# Antibody mutations against a DjlA N-terminal domain-containing protein

The target was a co-chaperone DjlA N-terminal domain-containing protein from Lachnospiraceae, or possibly one domain of it: MFEQDYIMRVIKEMVRMLLKLLFHIDTESPTAEVLKGAEQKETLESLLDMVDDGNINEAENRVWELVSEKSPDALEVALLFYSCLNDKTDDFLAEHDFQREEIKEGLDRLVSEYGLGSLASVFLEDI

The starting binder was an antibody Fv, a pair of heavy-chain and light-chain variable domains: VH: QITLKESGPTLVKPTQTLTLTCTFSGFSMDTDDGGYSWIRQPPGKALEWLALILWDDSKLNNPSLKSRLTVTKDTSKNQVVLTMTNMDPVDTATYYCARSEYRVFLRYWGQGTLVTVSS VL: DIQMTQSPSSLSTSVGDRVTITCRASQGIAFLLAWYQQKPGKAPKLLIYEISKLQSGVASRFSGSGSGTDFTFTISSLQPEDVATYFCQQYASSNPTFGQGTKLEIK

Computed backbone of the complex, before any changes:
């Protein structure tokens, strides 16, 4: 198993389980409705536009400003942000001064800041 | 109207295995995307969460009891089953099943069933 | 495990009084806190989730506040039907734990 494939799978499962347990969102469901608030949808869309423009590190900094208050809406946006980043190719991430490992590092920090470490680690035992 | 009902033995001898069934009415588990928990409460004491099973069979168990607990569901029967091995008098409690839609807080509760463990 | 400590353990007050119960987590749980009411011989009933969000059908005299590790549950004007034991619960960890409860009585 290649290290990048493992990291991508770990990121996917962390995000999927947290969204499922905390927000009732299954990112693998084609009919899943994410972010029910218009403001949160606009915020995520703006972040993803920054990513598509290649400003990945700037977008991540913006996410960390949002999560500073540790609100539920900020957590949902942050998890979806990292989910979308994980869907990018390794070449895209590298081209824009980012690495897949930084997605995992960001998620680990997010989980720690919200006190979710024990919950997240239990579900990863099955990987 | 959504209801949950616990069923199973009310008296169990030490070392025996307890099996409790929770039957849901008022909706179908086949199309449900909720989580189902077991909780117990010893007489006059705090609630203790035991286990959770999600719609996709993902599971959490209370780590202090993990080796003794098995939770399963049968969506065709609208049932969740708790199995707890090696029962001891300290396990005497009212056992509740409960359902959440998300965020693992417990929105719907059964009436509970008192299980007494004694010789 | 995250310990949840409630204060006071019991409380006796009059109809119409404001009731305040506190709950402290042994580590940060962000917004992941719920409050339950349990009447004698009955199952618990969810009142509040996400610190301050009222469950559907719950009276507006119930409220919650707090952040991080320190949380407060309030009944603005105690009613006779509010005689019960109240529990907080964290659901941030893989072992959701409950406070030991606060027994509320009317003088």
């Amino acid at each position: 198993m290649f290290e990048q494939d493992y990291i991508m799978r770990v990121i996917k499962e962390m995000v999927r389980m947290l969204l499922k347990l905390l927000f009732h969102i299954d990112t693998e469901s084609p009919t899943a409705e994410v972010l029910k608030g218009a403001e949160q949808k606009e915020t995520l869309e703006s972040l993803l536009d920054m990513v598509d423009d290649g400003n990945i590190n700037e977008a991540e900094n913006r996410v960390w400003e949002l999560v500073s208050e540790k609100s539920p809406d900020a957590l949902e946006v942050a998890l979806l942000f990292y989910s979308c980043l994980n869907d990018k190719t390794d070449d895209f991430l590298a081209e824009h001064d980012f690495q897949r490992e930084e997605i995992k590092e960001g998620l680990d920090r997010l989980v720690s800041e919200y006190g979710l470490g024990s919950l997240a680690s239990v579900f990863l035992e099955d990987i | 109207q959504i209801t949950l009902k616990e069923s199973g033995p009310t008296l169990v001898k030490p070392t025996q295995t307890l099996t409790l069934t929770c039957t849901f009415s008022g909706f179908s588990m086949d199309t449900d995307d909720g989580g189902y928990s077991w909780i117990r409460q010893p007489p006059g004491k705090a609630l203790e969460w035991l286990a959770l099973i999600l719609w996709d069979d993902s599971k959490l168990n209370n780590p202090s009891l993990k080796s003794r607990l098995t939770v399963t569901k049968d969506t065709s029967k609208n049932q969740v089953v708790l199995t707890m091995t090696n029962m001891d008098p300290v396990d005497t409690a009212t056992y509740y099943c409960a359902r959440s839609e998300y965020r693992v807080f417990l929105r719907y509760w059964g009436q509970g069933t008192l299980v007494t463990v004694s010789s | 495990d995250i310990q949840m400590t409630q204060s006071p353990s019991s409380l006796s007050t009059s109809v119409g009084d404001r009731v305040t119960i506190t709950c402290r987590a042994s580590q940060g749980i962000a917004f992941l806190l719920a409050w339950y009411q349990q009447k004698p011989g009955k199952a618990p009933k969810l009142l509040i989730y996400e610190i301050s969000k009222l469950q559907s059908g719950v009276a507006s005299r119930f409220s919650g506040s707090g952040s991080g590790t320190d949380f407060t549950f309030t009944i603005s004007s105690l009613q006779p039907e509010d005689v019960a034991t109240y529990f907080c619960q964290q659901y941030a960890s893989s072992n959701p734990t409950f406070g030991q409860g606060t027994k509320l009585e009317i003088k």

The site was mostly helical and rich in nonpolar side chains. The heavy chain met the target from Lys20 to His24 and reached across to Val122 and Phe123. The light chain covered a patch formed by Ser71, Pro72, Leu75 and Tyr114, along with the helix carrying Ser118 and Leu119.

Antibody residues are labelled heavy-chain or light-chain and numbered sequentially along each chain; unlabelled residues belong to the target. All structures and outcomes here were computed from models of the binding interface, and none was measured.

1. The first mutant combined light-chain Ala92Ile, Ser93Val and Ser94Trp in CDR-L3. The first two positions had only grazed the target near Leu119, while light-chain Ser94 lay against Leu119 and Val122 and made a backbone hydrogen bond to Ser118. Predicted binding was diminished, and the starting design remained the parent sequence. The mutant could not be placed reliably on the target, perhaps because three larger side chains crowded the helix.

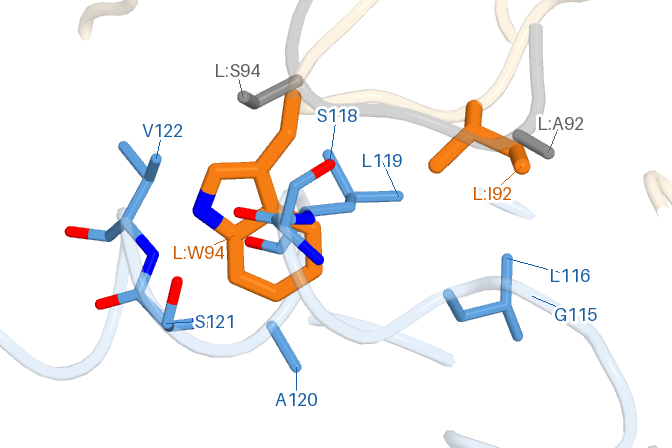
Light-chain Ser94Trp and Ala92Ile are laid onto the parent's pose near Ser118, Leu119 and Val122, with old side chains gray, new ones orange and target residues blue. Each close-up shows one of several predicted models, with close polar atoms joined by dashes; the discussion ignores those that don't recur across predictions.

2. Light-chain Ala92Lys changed a single residue that had brushed Gly115, Leu116 and Leu119. This mutant was modelled as a weaker binder than the parent sequence and was set aside. Its binding geometry was uncertain, but a long, charged side chain would plausibly fit poorly beside two leucines.

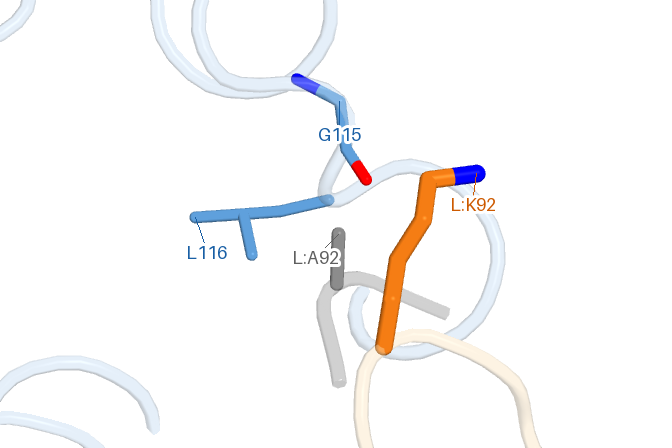
Light-chain Ala92Lys is shown beside target Gly115 and Leu116.

3. Heavy-chain Ser58Leu came together with light-chain Ala30Phe and Ser94Tyr. Heavy-chain Ser58 had lightly touched Met17, Lys20 and Phe123, light-chain Ala30 rested on Tyr114, and light-chain Ser94 met Ser118, Leu119 and Val122. Predicted affinity fell, so the parent sequence stayed. No dependable pose emerged. Each mutation put bulk where a small residue had been, and any of them could have obstructed the fit.

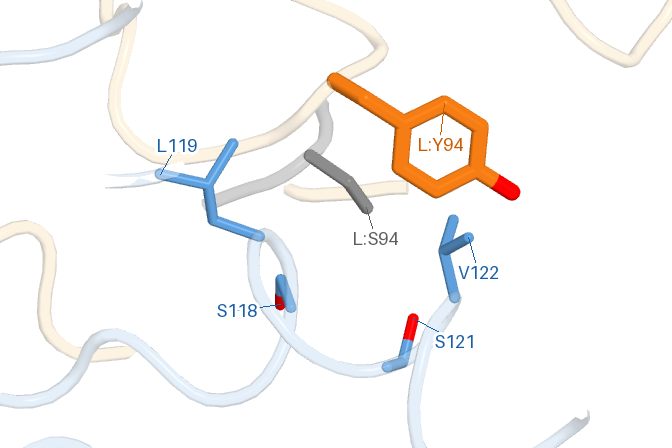
Light-chain Ser94Tyr is shown with target Ser118, Leu119, Ser121 and Val122.

4. Light-chain Glu50Arg reversed the charge of a CDR-L2 residue in marginal contact with Pro72. Computed binding was diminished, and the glutamate was kept. The model gave no trustworthy placement, so the contacts could not show whether charge or size was responsible.

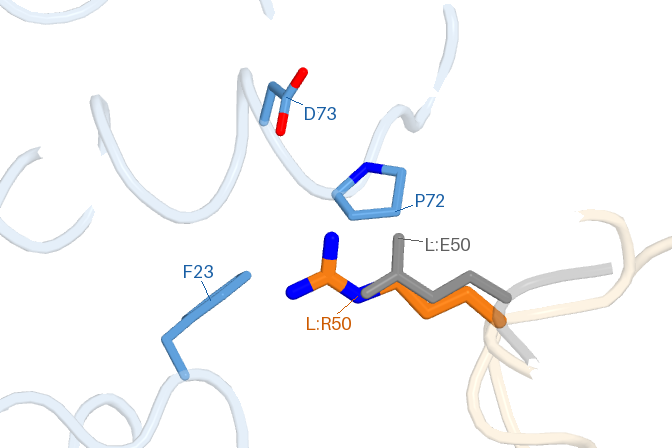
Light-chain Glu50Arg is shown near target Phe23, Pro72 and Asp73.

5. Light-chain Phe31Tyr added a hydroxyl to the CDR-L1 ring that sat against Ser71, Pro72, Leu75 and Tyr114. The mutant was predicted to be the stronger binder by far and became the parent sequence. The tyrosine kept the same partners, while light-chain Ala30 gained contact with Lys70 and heavy-chain Arg103 lost its packing and hydrogen bond with Leu22. A ring with a polar tip may suit the partly exposed edge of this patch, although the contacts did not explain so large a gain.

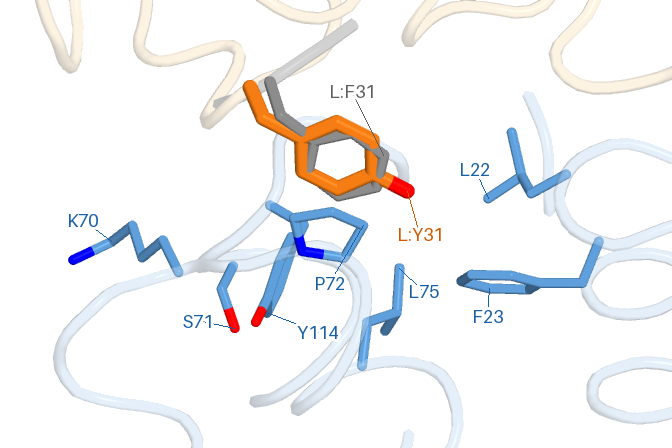
Light-chain Phe31Tyr is shown among target Ser71, Pro72, Leu75 and Tyr114.

6. The next mutant carried light-chain Ile29Val, Tyr31Val and Ser93Asn. The isoleucine had skimmed Tyr114, the tyrosine covered the patch around Pro72, and the serine lay just within reach of Gly115, Ser118 and Leu119. Modelled affinity fell, and none of the three was retained. Light-chain Val31 reached only Tyr114, and light-chain Leu32 came away from Leu116. Heavy-chain Tyr102 also traded His24 for Lys36 and Glu76. Loss of the ring's broad packing was the likeliest cause, though it was not tested alone.

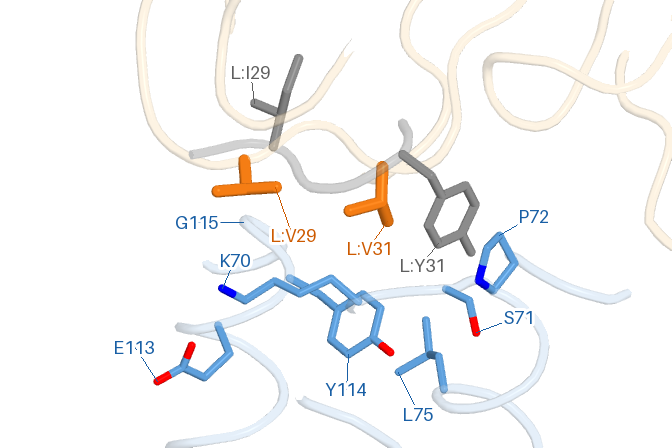
Light-chain Tyr31Val and Ile29Val are shown with target Ser71, Pro72, Leu75 and Tyr114.

7. Heavy-chain Asp33Pro replaced a CDR-H1 residue that had leaned on His24 and hydrogen-bonded to it. Predicted binding was greatly enhanced, making this the new parent sequence. The proline itself hardly met His24, but heavy-chain Trp55 gained Ile25 and Asp26, and heavy-chain Tyr102 moved from His24 to Lys36. Some packing was lost too, including that of heavy-chain Leu60 on Phe123. Proline restricts the backbone, so it may have favored a loop shape that positioned the nearby aromatic residues better.

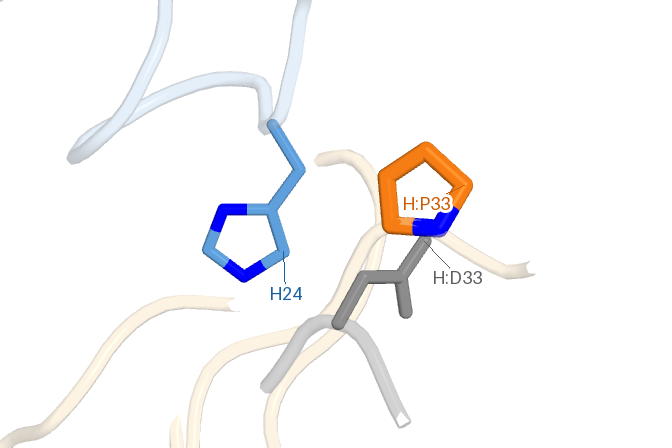
Heavy-chain Asp33Pro is shown beside target His24.

8. Heavy-chain Arg103Asn was combined with light-chain Ser93Met and Ser94Ile. In the parent sequence, the CDR-H3 arginine lay against Phe23 and Pro72 and formed a salt bridge with Asp73. Light-chain Ser93 grazed Ser118 and Leu119, and light-chain Ser94 held Ser118 through packing and its backbone hydrogen bond. Computed affinity fell sharply, and the mutant was dropped. It had no reliable pose. Removing the charge opposite Asp73 and crowding CDR-L3 were both plausible causes.

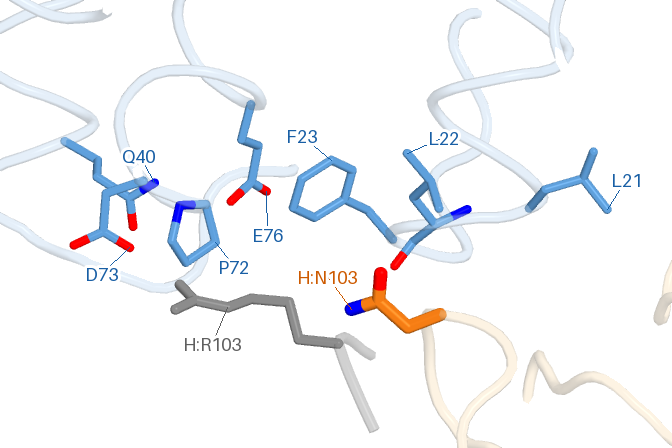
Heavy-chain Arg103Asn is laid onto the parent's pose near target Phe23, Pro72 and Asp73.

9. Heavy-chain Trp55Tyr exchanged one aromatic residue for another in CDR-H2, where the tryptophan had spanned Lys20, His24, Ile25 and Asp26. The mutant was predicted to be a much weaker binder, so tryptophan stayed. Tyrosine retained Lys20 and Asp26 but lost His24 and Ile25. Its single ring was probably too small to cover this target loop as the indole had.

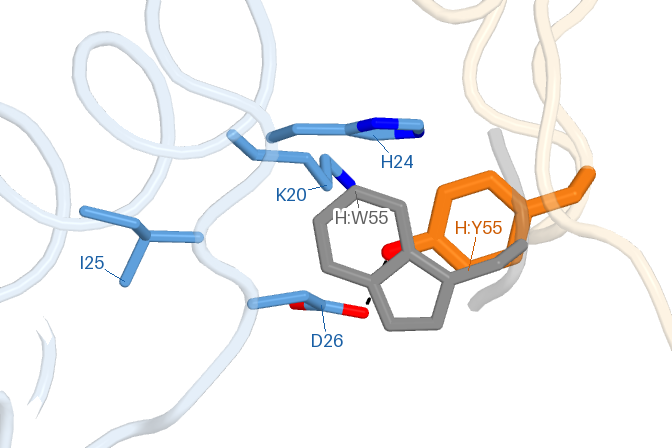
Heavy-chain Trp55Tyr is shown with target Lys20, His24, Ile25 and Asp26.

10. Heavy-chain Ser58Thr added a methyl group to a residue that by now hydrogen-bonded to Lys20. Modelled binding was roughly preserved, and the parent sequence was unchanged. Threonine kept the bond and added contact with Met17, apparently too little to matter.

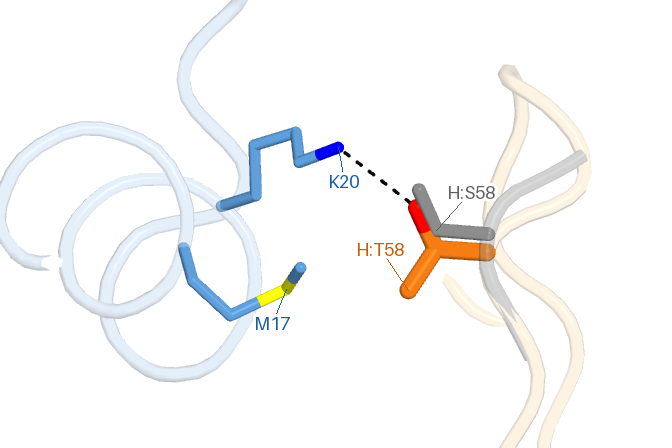
Heavy-chain Ser58Thr is shown beside target Met17 and Lys20.

11. Heavy-chain Ser58Thr appeared again, with light-chain Tyr91Ser and Ser94Ala. Heavy-chain Ser58 had bonded to Lys20, light-chain Tyr91 brushed Leu22, and light-chain Ser94 sat on Ser118. Predicted affinity rose, and all three mutations entered the parent sequence. Light-chain Ala94 kept the backbone bond to Ser118 and settled against Leu119, while light-chain Ser91 still only brushed Leu22. Heavy-chain Thr58 held Lys20 and joined heavy-chain Leu60 on Phe123, and light-chain Gln27 gained a hydrogen bond to the Gly115 backbone. Since the threonine alone had been neutral, a slimmer CDR-L3 may have helped the antibody seat itself, but no single mutation could be credited.

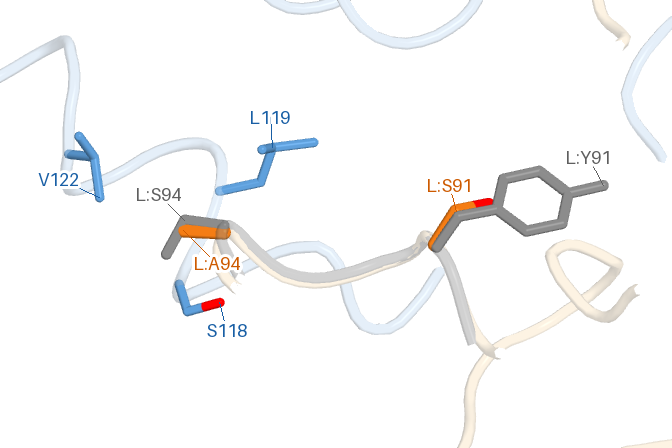
Light-chain Ser94Ala and Tyr91Ser are shown with target Ser118, Leu119 and Val122.

12. Heavy-chain Leu60Tyr altered the CDR-H2 residue resting on Val122 and Phe123. The mutant was computed to be the weaker binder and was not kept. Tyrosine touched only Val122, heavy-chain Ser100 lost His24, and light-chain Ala94 lost its bond to Ser118. The larger ring may have nudged the interface out of register.

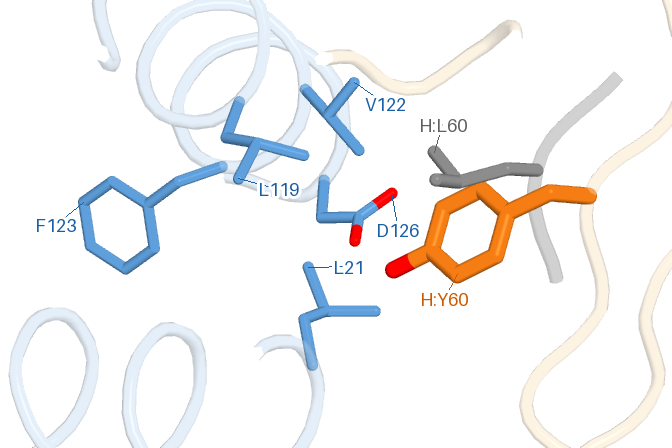
Heavy-chain Leu60Tyr is shown among target Leu21, Leu119, Val122 and Phe123.

13. Heavy-chain Leu60Phe put a ring without the hydroxyl at the same position, facing Val122 and Phe123. Predicted binding was diminished, and leucine remained. Phenylalanine met Leu21 and Val122 but not Phe123. Heavy-chain Thr58 also left Phe123 for Met17, and heavy-chain Tyr102 lost Phe23 and its hydrogen bond to Glu76. With both aromatic residues faring worse, shape seemed a likelier problem than polarity.

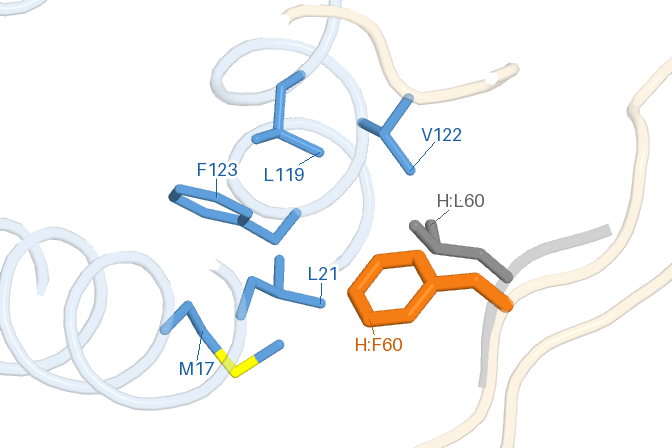
Heavy-chain Leu60Phe is shown among target Met17, Leu21, Val122 and Phe123.

14. Light-chain Gly28Gln added a side chain to a CDR-L1 position at the fringe of Tyr114 and Gly115. Expected affinity stayed about level, and the parent sequence was retained. Glutamine reached Lys70, but light-chain Ala94 lost Leu119, and heavy-chain Asp56 came close to the similarly charged Asp26. These changes may have cancelled out.

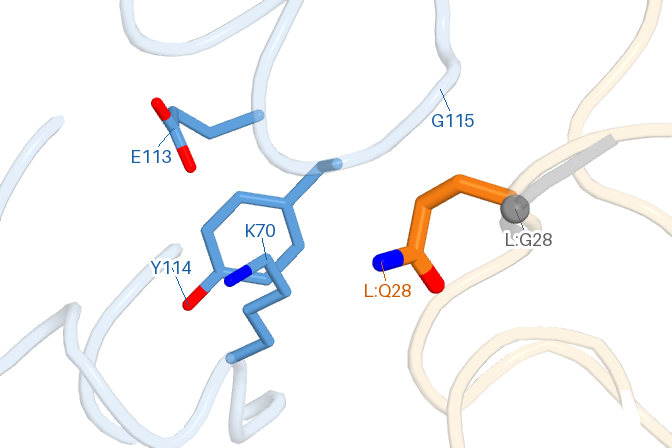
Light-chain Gly28Gln is shown near target Lys70, Glu113, Tyr114 and Gly115.

The best design overall was mutant 11, which was predicted to bind far better than the start and had a confidently modelled interface. It carried heavy-chain Asp33Pro and Ser58Thr with light-chain Phe31Tyr, Tyr91Ser and Ser94Ala.

Its sequence was: VH: QITLKESGPTLVKPTQTLTLTCTFSGFSMDTDPGGYSWIRQPPGKALEWLALILWDDTKLNNPSLKSRLTVTKDTSKNQVVLTMTNMDPVDTATYYCARSEYRVFLRYWGQGTLVTVSS VL: DIQMTQSPSSLSTSVGDRVTITCRASQGIAYLLAWYQQKPGKAPKLLIYEISKLQSGVASRFSGSGSGTDFTFTISSLQPEDVATYFCQQSASANPTFGQGTKLEIK

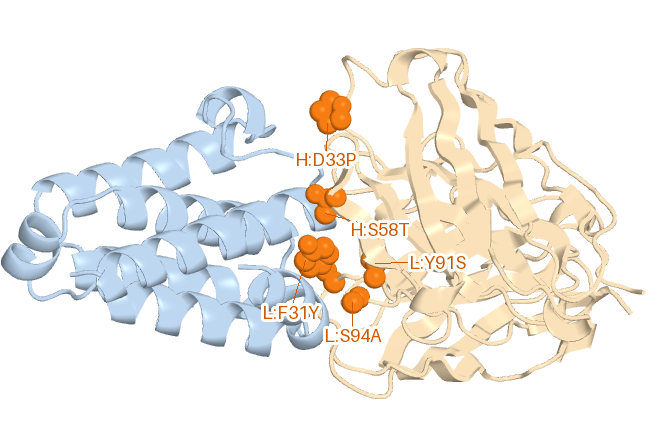
The whole final complex is shown with the target pale blue, the antibody pale orange and the side chains that differ from the start as orange spheres.

Against this target, the predictions favor a broad aromatic contact from each chain: heavy-chain Trp55 over Lys20, His24 and Ile25, and light-chain Tyr31 on the patch around Pro72 and Tyr114. The type of ring matters, with tryptophan preferred to tyrosine at the first and tyrosine to phenylalanine at the second. They also favor proline at heavy-chain 33, probably for loop shape, and leucine rather than an aromatic ring at heavy-chain 60, against Val122 and Phe123.

Around this packing, the favored model pairs heavy-chain Asp56 and Thr58 with Lys20, heavy-chain Tyr102 with Glu76, and heavy-chain Arg103 with Asp73. Small side chains appear to suit light-chain 91 to 94, where the backbone bonds to Ser118. The predictions argue against lysine at light-chain 92 and arginine at light-chain 50. They also discourage bulk at light-chain 93 and 94, and shortening light-chain Tyr31 or heavy-chain Arg103, although that evidence came only from combined mutations.